The target is the head-to-tail adaptor, a phage protein that helps join the viral head to its tail. The binder is a small protein of 94 residues. Each chain is numbered from its first residue.

Target sequence: MAAFLDVATFATWAKRPDWSSDPVATALLDLVADWIRERKPDLADDDQAARVVSFEVARDTLMYGDLGPFSQAEKRTAHSSRSYTLDRGVIEKFITDRHRRMLGISLRAAPRGHFPKCDY

Starting binder sequence: SPELWKRLLKLIRKFKKIFKEKMEYKNKADGELSKKEQRRIRQRLLRKIKKLKEEAADLLKEVKKKKNRSEEDEEIIELAKLMLEMADFEEADL

Predicted starting complex, target first:
């Protein structure tokens, strides 16, 4: 399944032309699309909320995540070399309850426990 | 230089903390904050971003004054420029 937001459009929205060919940005957009479709498999491929959430989560992951340039600069002081794995963990800390509300996804519950969304 | 690199690291930590505060603010449910509280938090974040931008610009100016810049100095320039661009984006998103 294609991402909700292609990397060229992502780069344009971010005003970062250098991101238009960035393989990490491409991979992040794919990870966000997978996350969304697992929870809302019937969303149209051009769903605008999904495109906006994809933009915000991928941008924030790329800018502020462990793979980003600021985190890499910090780790250089710790004298650590790190290969990274692009999995769901890298994007999940940037997915917010606001994003869930935009997509109509129920708020996160404990892994075994749940209660349905009550009054929200 | 080690001193200039340490200044960059302090700015990075400040910026990441500002971003975390902004995410916490944006994660509030509608109606959880009064209009007065929203204005107060937004103004606090804007002031923090403005101060960060001033400090990043000062660092950038100081490193650019060096006649013989190391690879580390060029990296500081690149990261400070990126920080200024990202701070502008975060400011506009408030």
């Amino acid at each position: 399944m294609a991402a909700f937001l292609d990397v060229a459009t992502f780069a344009t929205w971010a005003k970062r032309p250098d991101w238009s060919s960035d393989p990490v940005a491409t991979a992040l957009l794919d990870l966000v699309a997978d996350w969304i479709r697992e929870r809302k498999p019937d969303l149209a491929d051009d769903d605008q909320a999904a495109r906006v959430v994809s933009f915000e989560v991928a941008r924030d992951t790329l800018m502020y995540g462990d793979l980003g340039p600021f985190s890499q600069a910090e780790k250089r002081t710790a004298h650590s070399s790190r290969s990274y794995t692009l999995d769901r963990g890298v994007i999940e800390k940037f997915i917010t309850d606001r994003h869930r509300r935009m997509l109509g996804i129920s708020l996160r519950a404990a892994p075994r426990g749940h209660f349905p969304k009550c009054d929200y | 230089s080690p001193e200039l690199w340490k200044r960059l690291l302090k700015l990075i930590r400040k910026f990441k903390k500002i971003f975390k505060e902004k995410m916490e603010y944006k994660n509030k449910a509608d109606g959880e904050l009064s209009k007065k509280e929203q204005r107060r938090i937004r103004q606090r974040l804007l002031r923090k971003i403005k101060k960060l931008k001033e400090e990043a610009a000062d660092l950038l100016k100081e490193v650019k004054k060096k006649k013989n810049r190391s690879e580390e100095d060029e990296e500081i320039i690149e990261l400070a420029k990126l920080m200024l661009e990202m701070a502008d984006f975060e400011e506009a998103d408030l």

Everything here is computed, not measured: the structures are modelled, and each effect on binding is read from how a structure prediction model rates the interface.

The binder lays its first and third helices on the target. From the first helix, binder Trp5, Leu9, Ile12, Phe15 and Phe19 pack along a surface that includes target Ala73, Glu74, Phe70, Tyr64, Asp60 and Phe94. Binder Lys16 forms a salt bridge with target Glu74 and a hydrogen bond with target Ser71, while the side chain of binder Asn27 bonds to the backbone of target Asp97. From the third helix, binder Leu79, Leu82, Met83, Met86 and Phe89 add mostly greasy contacts, centred on target Phe70. Binder Glu90 bonds to target Tyr64, although it also sits near the like charge of target Asp60.

This starting design is the first reference. Each mutant is compared with the reference of the moment and replaces it only if it is predicted to bind better.

## Mutant 1: position 12

Q: Binder residue 12 lies in the first helix. If histidine in place of Ile12 were the only difference from the reference, would predicted binding remain the same?

A: No, it would decrease, and by a large margin, so the reference stands. Ile12 packs on target Phe70 and Glu74. His12 keeps Phe70, loses Glu74 and bonds to the backbone of target Met63. The whole pose shifts: binder Phe15 leaves Phe70, and Lys16 loses both its hydrogen bond to Ser71 and its salt bridge with Glu74. Binder Leu82 gains packing on target Arg16. A polar ring probably suits this greasy spot poorly.

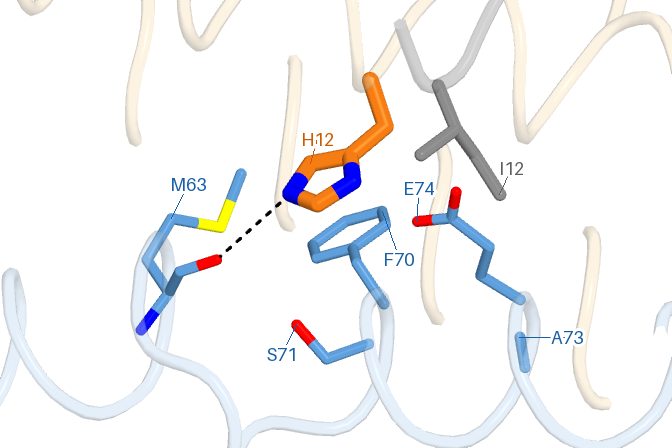
Histidine in place of binder Ile12, with the old side chain gray, the new one orange, and target residues including Met63, Phe70 and Glu74 blue. Each close-up shows one of several predicted models, with close polar atoms joined by dashes; only those that persist from model to model count as bonds in the text.

## Mutant 2: position 27

Q: Binder residue 27 is near the end of the first helix. Is it true that glutamate in place of Asn27 would leave binding to the target unaffected?

A: Yes, essentially unaffected, by the model's estimate, and the replacement is not kept. The side chain of Asn27 bonds to the backbone of target Asp97. Glu27 keeps that bond and adds both a hydrogen bond and packing to target Thr96, but it brings a negative charge close to Asp97. That like charge may offset the added contacts.

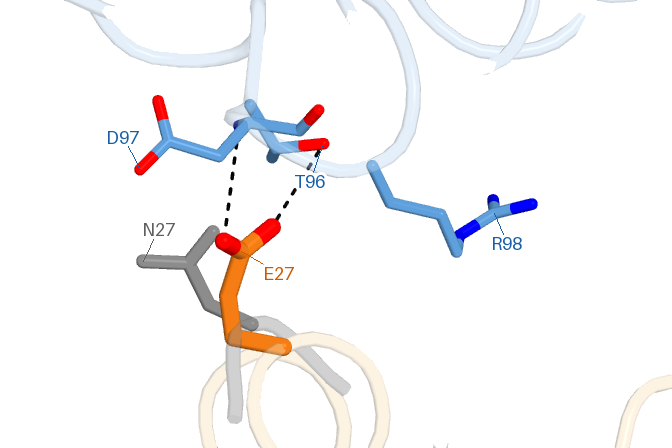
Glutamate in place of binder Asn27, shown with target Thr96, Asp97 and Arg98.

## Mutant 3: position 89

Q: Binder residue 89 is in the third helix. What is the expected affinity change for the mutant with aspartate in place of Phe89?

A: None to speak of, so the reference is unchanged. Phe89 packs on target Phe55 and Arg59. Asp89 gives up both and only just reaches target Arg16. The aromatic packing here seems to add little to the predicted binding.

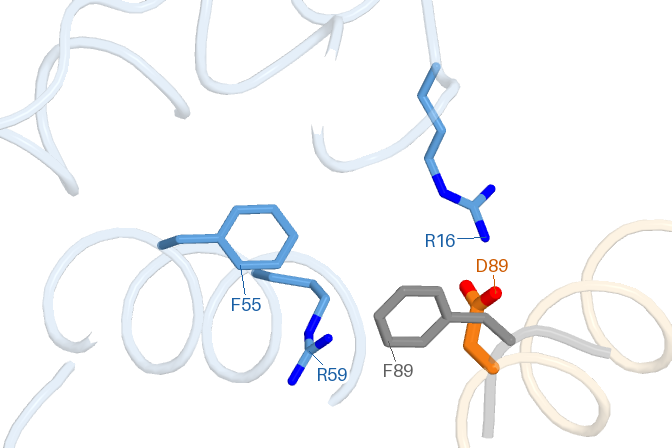
Aspartate in place of binder Phe89, shown with target Arg16, Phe55 and Arg59.

## Mutant 4: position 90

Q: The next residue along the third helix is Glu90. If you can, please tell me: with lysine in place of Glu90, does the binder become less sticky toward the target?

A: Yes, much less sticky, according to the prediction, and the reference keeps its glutamate. Glu90 bonds to and packs on target Tyr64, despite the nearby like charge of target Asp60. Lys90 has no lasting contact with the target, and binder Lys26 now sits near the like charge of target Arg98. Lysine could in principle attract Asp60, but no such contact forms. Losing the hold on Tyr64 is a likely part of the cost.

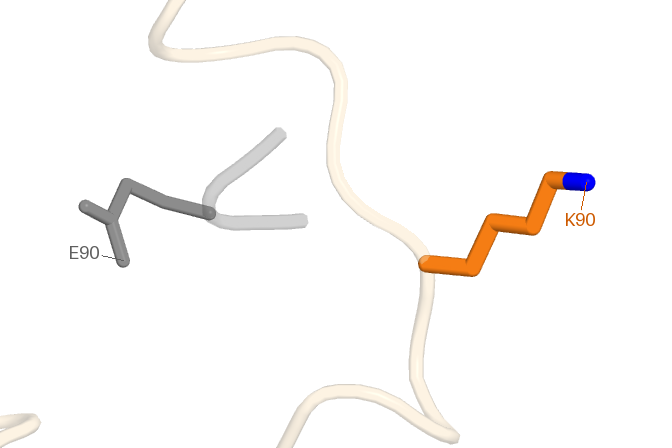
Lysine in place of binder Glu90, with the old binder laid onto the new pose and no target residue close enough to be drawn.

## Mutant 5: position 27 again

Q: The reference still has asparagine at binder position 27. Is aspartate in place of Asn27 likely to strengthen binding?

A: Yes, likely, in the model's view, and this mutant becomes the new reference. The side chain of Asp27 keeps the bond to the backbone of target Asp97 and adds bonds to Thr96 and to the backbone of Arg98. The binder's own backbone at this position also bonds to target Arg101. Like glutamate, aspartate sits near the like charge of Asp97, but it makes more hydrogen bonds. Its shorter side chain may simply fit better here.

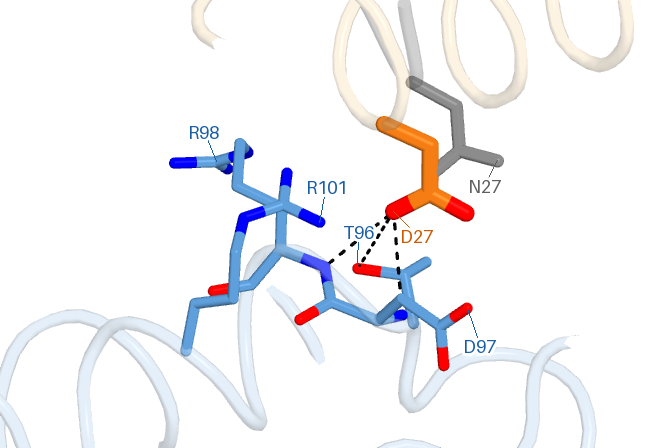
Aspartate in place of binder Asn27, shown with target Thr96, Asp97, Arg98 and Arg101.

## Mutant 6: position 90, same size

Q: Glutamine has nearly the size of glutamate but no charge. If glutamine in place of Glu90 were the only difference from the reference, would predicted binding remain the same?

A: No, it would decrease sharply, and Glu90 stays. Gln90 still bonds to target Tyr64 but no longer packs on it. Elsewhere, binder Asp27 loses its bond to Thr96 and its backbone bond to Arg101, Phe89 leaves target Phe55, and Lys26 comes near the like charge of Arg98. Since the hydrogen bond to Tyr64 survives, the negative charge itself probably matters.

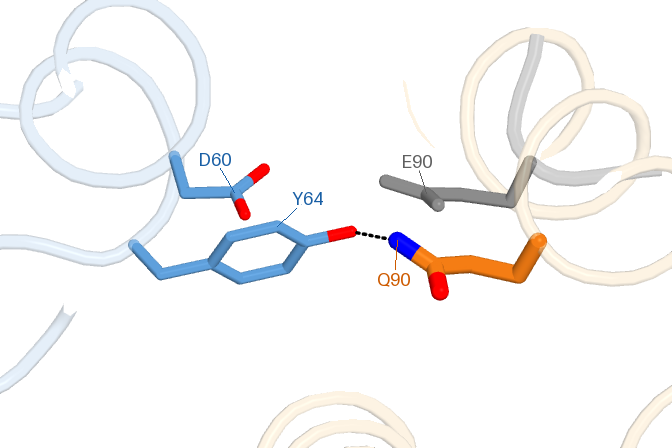
Glutamine in place of binder Glu90, shown with target Asp60 and Tyr64.

## Mutant 7: position 12, a larger side chain

Q: Is it true that phenylalanine in place of Ile12 would leave binding to the target unaffected?

A: No, binding is predicted to drop, so isoleucine remains in the reference. Phe12 packs on target Phe70 and Tyr64 but loses Glu74. Its neighbours give ground too: binder Phe15 leaves Phe70, and Lys16 loses its bond to Ser71 and its packing on Glu74. Binder Lys26 gains packing on Arg98. The bulkier ring, though greasy, probably crowds the residues beside it.

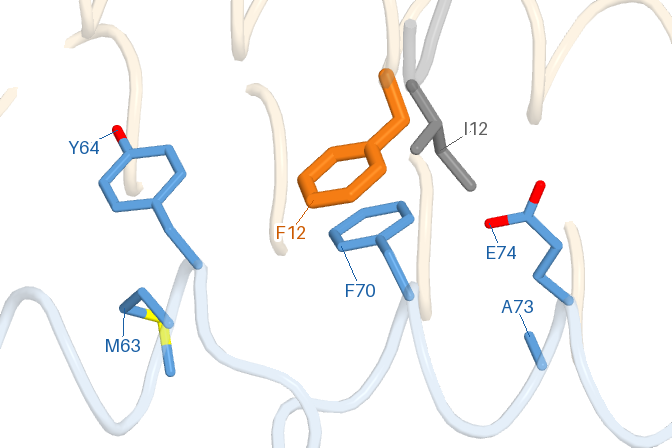
Phenylalanine in place of binder Ile12, shown with target residues including Tyr64, Phe70 and Glu74.

## Mutant 8: position 5

Q: Binder residue 5 is near the start of the first helix. What is the expected affinity change for the mutant with arginine in place of Trp5?

A: None to speak of, and the reference carries on with its tryptophan. Trp5 packs on target Ala73 and Arg76. Arg5 instead bonds to the backbone of Ala73 and sits near the like charge of Arg76, while binder Glu90 loses its packing on Tyr64. The new hydrogen bond may make up for the lost aromatic packing.

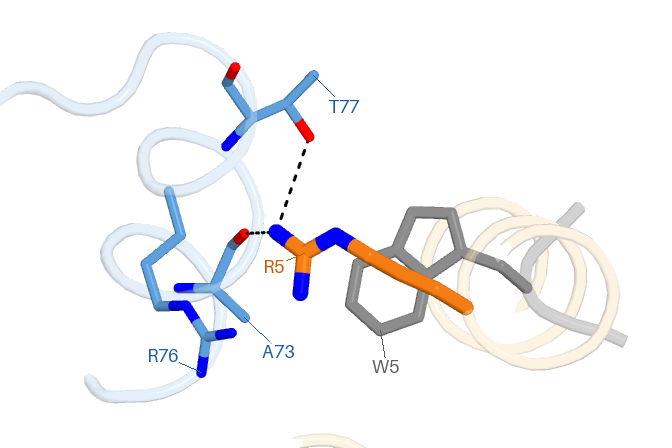
Arginine in place of binder Trp5, shown with target residues including Ala73 and Arg76.

## Mutant 9: position 81

Q: Binder Lys81 is in the third helix. If you can, please tell me: with glutamate in place of Lys81, does the binder become less sticky toward the target?

A: No, equally sticky, as far as the model can tell, and the reference does not change. Neither side chain has a lasting contact with the target. Binder Asp27 loses its bond to Thr96 and Glu90 its packing on Tyr64, with no visible cost. Reversing a charge away from the interface seems to matter little.

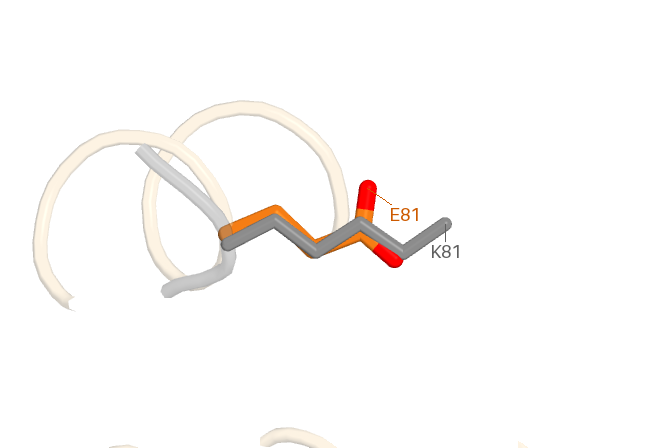
Glutamate in place of binder Lys81, with no target residue close enough to be drawn.

## Mutant 10: position 32

Q: Binder Glu32 sits in the loop after the first helix. Is threonine in place of Glu32 likely to strengthen binding?

A: No, it is probably neutral, by prediction, and the reference stays put. Neither residue holds a steady contact with the target. Binder Asp30, close by in the chain, gains a salt bridge with target Arg101, yet the prediction does not improve. The contacts do not say why.

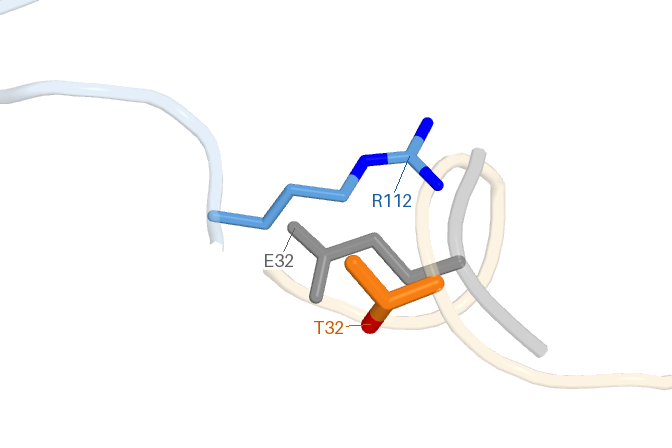
Threonine in place of binder Glu32, shown with target Arg112.

## Mutant 11: position 26

Q: Binder Lys26 is beside Asp27 in the first helix. If aspartate in place of Lys26 were the only difference from the reference, would predicted binding remain the same?

A: No, it would decrease, so Lys26 is retained. Lys26 makes only marginal contact with target Arg98 and Arg101. Asp26 packs on Thr96 and forms a salt bridge with Arg98, and two more salt bridges appear: binder Arg13 with target Glu74, and binder Asp27 with target Arg108. Asp27 also packs on Thr96, but loses its side-chain bonds to Thr96 and to the backbone of Arg98, while Lys16 stops packing on Glu74. Disturbing Asp27 may cost more than the new charge pairs return.

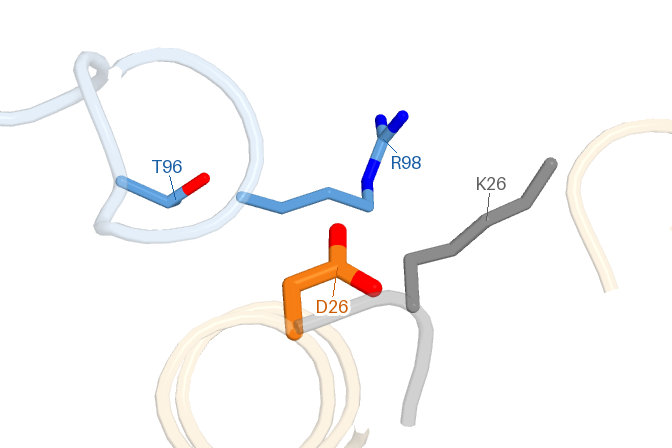
Aspartate in place of binder Lys26, shown with target Thr96 and Arg98.

## Mutant 12: position 90, a greasy side chain

Q: Is it true that leucine in place of Glu90 would leave binding to the target unaffected?

A: No, binding is predicted to drop steeply, and the reference holds on to Glu90. The model does not settle on a reliable placement for this mutant, so its contacts cannot be compared with the old ones. Leucine, like lysine and glutamine, lacks glutamate's negative charge, which is the likeliest common thread.

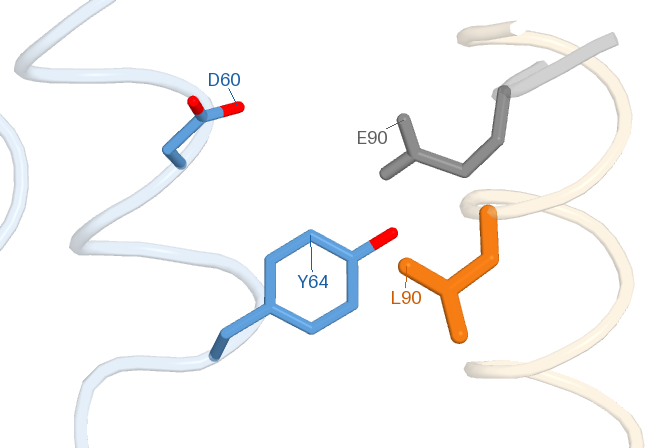
Leucine in place of binder Glu90, shown with target Asp60 and Tyr64.

## Mutant 13: position 32, charge kept

Q: What is the expected affinity change for the mutant with aspartate in place of Glu32, in the same loop?

A: None to speak of; the reference is as before. The replacement shortens the side chain and keeps its charge, and neither version has a lasting contact with the target. With nothing gained or lost at the interface, a neutral prediction is unsurprising.

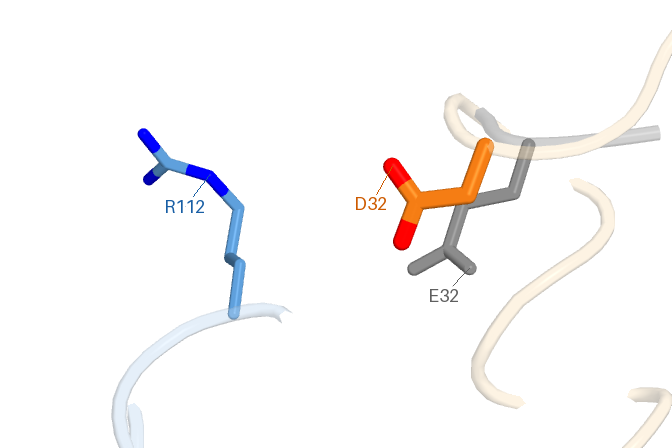
Aspartate in place of binder Glu32, shown with target Arg112.

## Mutant 14: position 86

Q: Binder Met86 is in the third helix, facing the target. If you can, please tell me: with alanine in place of Met86, does the binder become less sticky toward the target?

A: No, it is predicted to become stickier, and this mutant is the new reference, now with both Asp27 and Ala86. Met86 packs on target Met63 and Tyr64, whereas Ala86 keeps only Met63. Binder Lys26 also comes near the like charge of Arg98. The listed contacts therefore do not explain the gain. One possibility is that the smaller side chain relieves crowding.

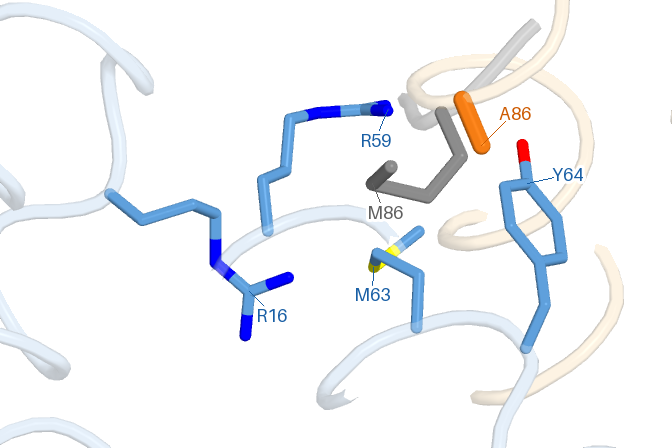
Alanine in place of binder Met86, shown with target residues including Met63 and Tyr64.

## Mutant 15: position 82

Q: Binder Leu82 is also in the third helix. Is glutamate in place of Leu82 likely to strengthen binding?

A: No, it is probably neutral, the model suggests, and leucine stays in the reference. Leu82 packs on target Met63, Pro69 and Phe70. Glu82 keeps all three and adds a salt bridge with target Arg16, while binder Leu79 loses its packing on Phe70. The new charge pair may be offset by placing a charged group among greasy neighbours.

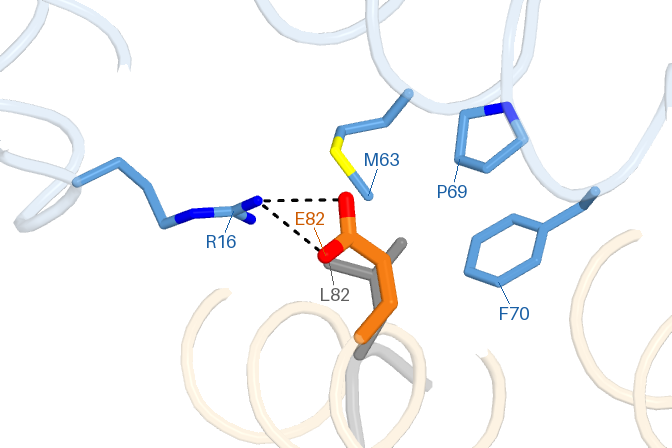
Glutamate in place of binder Leu82, shown with target Arg16, Met63, Pro69 and Phe70.

## Mutant 16: position 89, ring kept

Q: If tyrosine in place of Phe89 were the only difference from the reference, would predicted binding remain the same?

A: Yes, it would remain about the same, and the reference is not altered. Both rings pack on target Phe55 and Arg59, and tyrosine's hydroxyl finds no new partner. This fits the earlier aspartate result, in which losing that packing altogether made little difference.

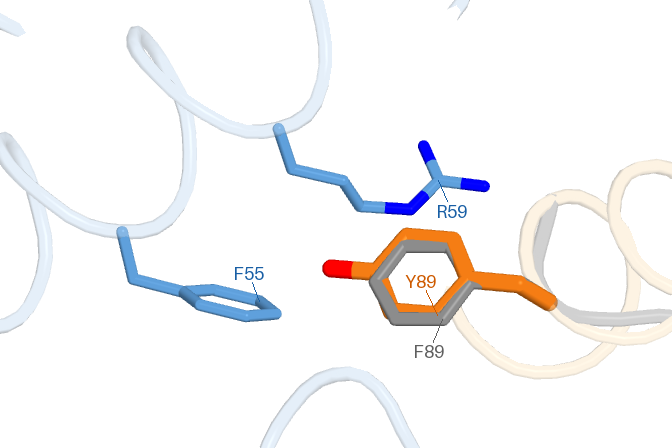
Tyrosine in place of binder Phe89, shown with target Phe55 and Arg59.

## Mutant 17: position 19

Q: Binder Phe19 is in the first helix. Is it true that tyrosine in place of Phe19 would leave binding to the target unaffected?

A: Yes, essentially unaffected, on the model's evidence, so Phe19 stays. Tyr19 keeps the packing on target Asp60, Tyr64 and Phe94 and adds a hydrogen bond to Asp60. Binder Met23, however, loses its packing on Phe94. The gain and the loss may roughly cancel.

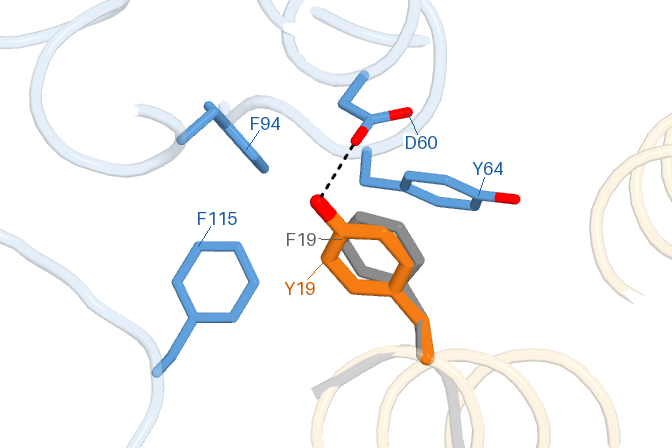
Tyrosine in place of binder Phe19, shown with target residues including Asp60, Tyr64 and Phe94.

## Mutant 18: position 85

Q: Binder Glu85 is in the third helix. What is the expected affinity change for the mutant with serine in place of Glu85?

A: None to speak of, and the reference remains. Glu85 is only marginally in touch with target Arg16, and Ser85 has no steady contact at all. So slight a contact probably had little to give.

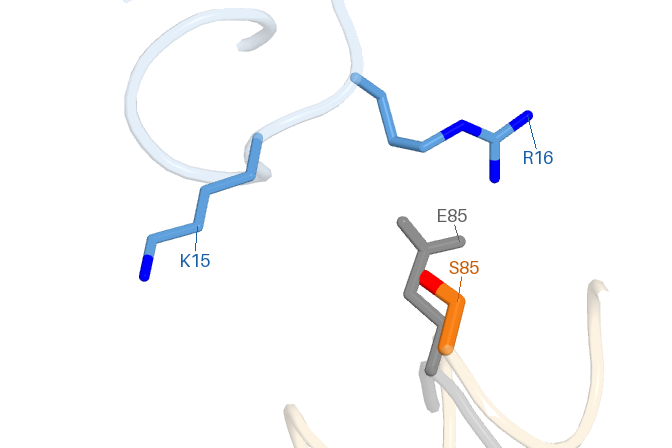
Serine in place of binder Glu85, shown with target Lys15 and Arg16.

## Mutant 19: position 83

Q: Binder Met83 is in the third helix. If you can, please tell me: with isoleucine in place of Met83, does the binder become less sticky toward the target?

A: No, equally sticky, by the model's reckoning, and the replacement is not adopted. Both side chains pack on target Phe70. Each is greasy and of moderate size, so they probably do the same job.

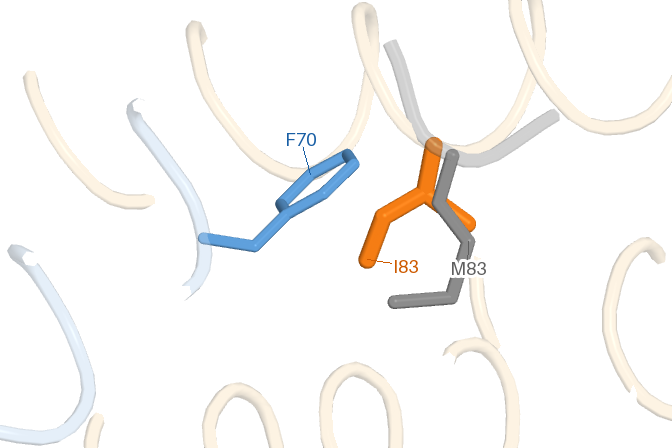
Isoleucine in place of binder Met83, shown with target Phe70.

## The design that results

The best design is the starting binder with two replacements, aspartate in place of Asn27 and alanine in place of Met86. It is predicted to bind far better than the start, and its modelled interface is confident.

Final binder sequence: SPELWKRLLKLIRKFKKIFKEKMEYKDKADGELSKKEQRRIRQRLLRKIKKLKEEAADLLKEVKKKKNRSEEDEEIIELAKLMLEAADFEEADL

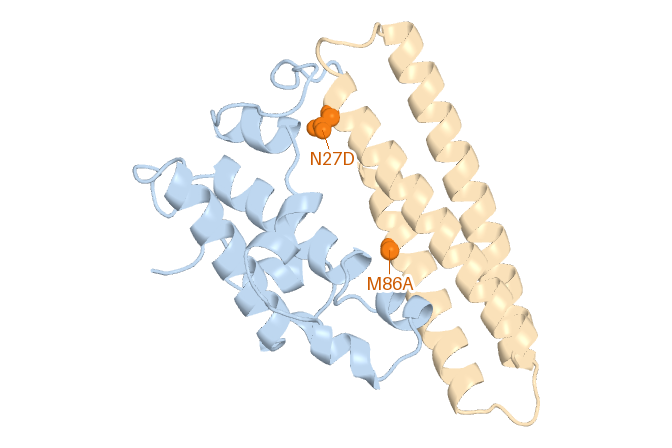
The whole final complex, with the target pale blue, the binder pale orange, and the side chains that differ from the start as orange spheres.

## What this target wants from a binder

The predictions favor a greasy face on two helices, set against target Phe70, Tyr64, Met63 and Pro69, with well-placed charged and polar groups around it.

Binder position 90 is the most demanding tested. It favors glutamate: lysine, glutamine and leucine are all predicted to be far worse. In the final model, Glu90 also forms a salt bridge with target Arg59, which fits a need for negative charge. Position 12 favors isoleucine over both polar histidine and bulky phenylalanine. Position 27 favors a short acidic side chain that can bond around target Thr96, Asp97 and Arg98; glutamate there does no better than asparagine. Position 86 favors small alanine over methionine, for reasons the contacts leave open.

Other positions look tolerant. Replacements at 5, 19, 82, 83 and 89 touch the target yet leave the prediction about the same, as do those at 32, 81 and 85, where contact is slight or absent. Each was tried alone, so combining them remains untested. Binder Phe15 and Lys16 also make central contacts, but neither was replaced, so their importance is only suggested.

What to avoid, on these predictions, is removing the charge at 90, changing the size or polarity at 12, or adding a salt bridge that unsettles its neighbours, as may happen with aspartate at 26. A new contact is worth having only if the contacts around it survive.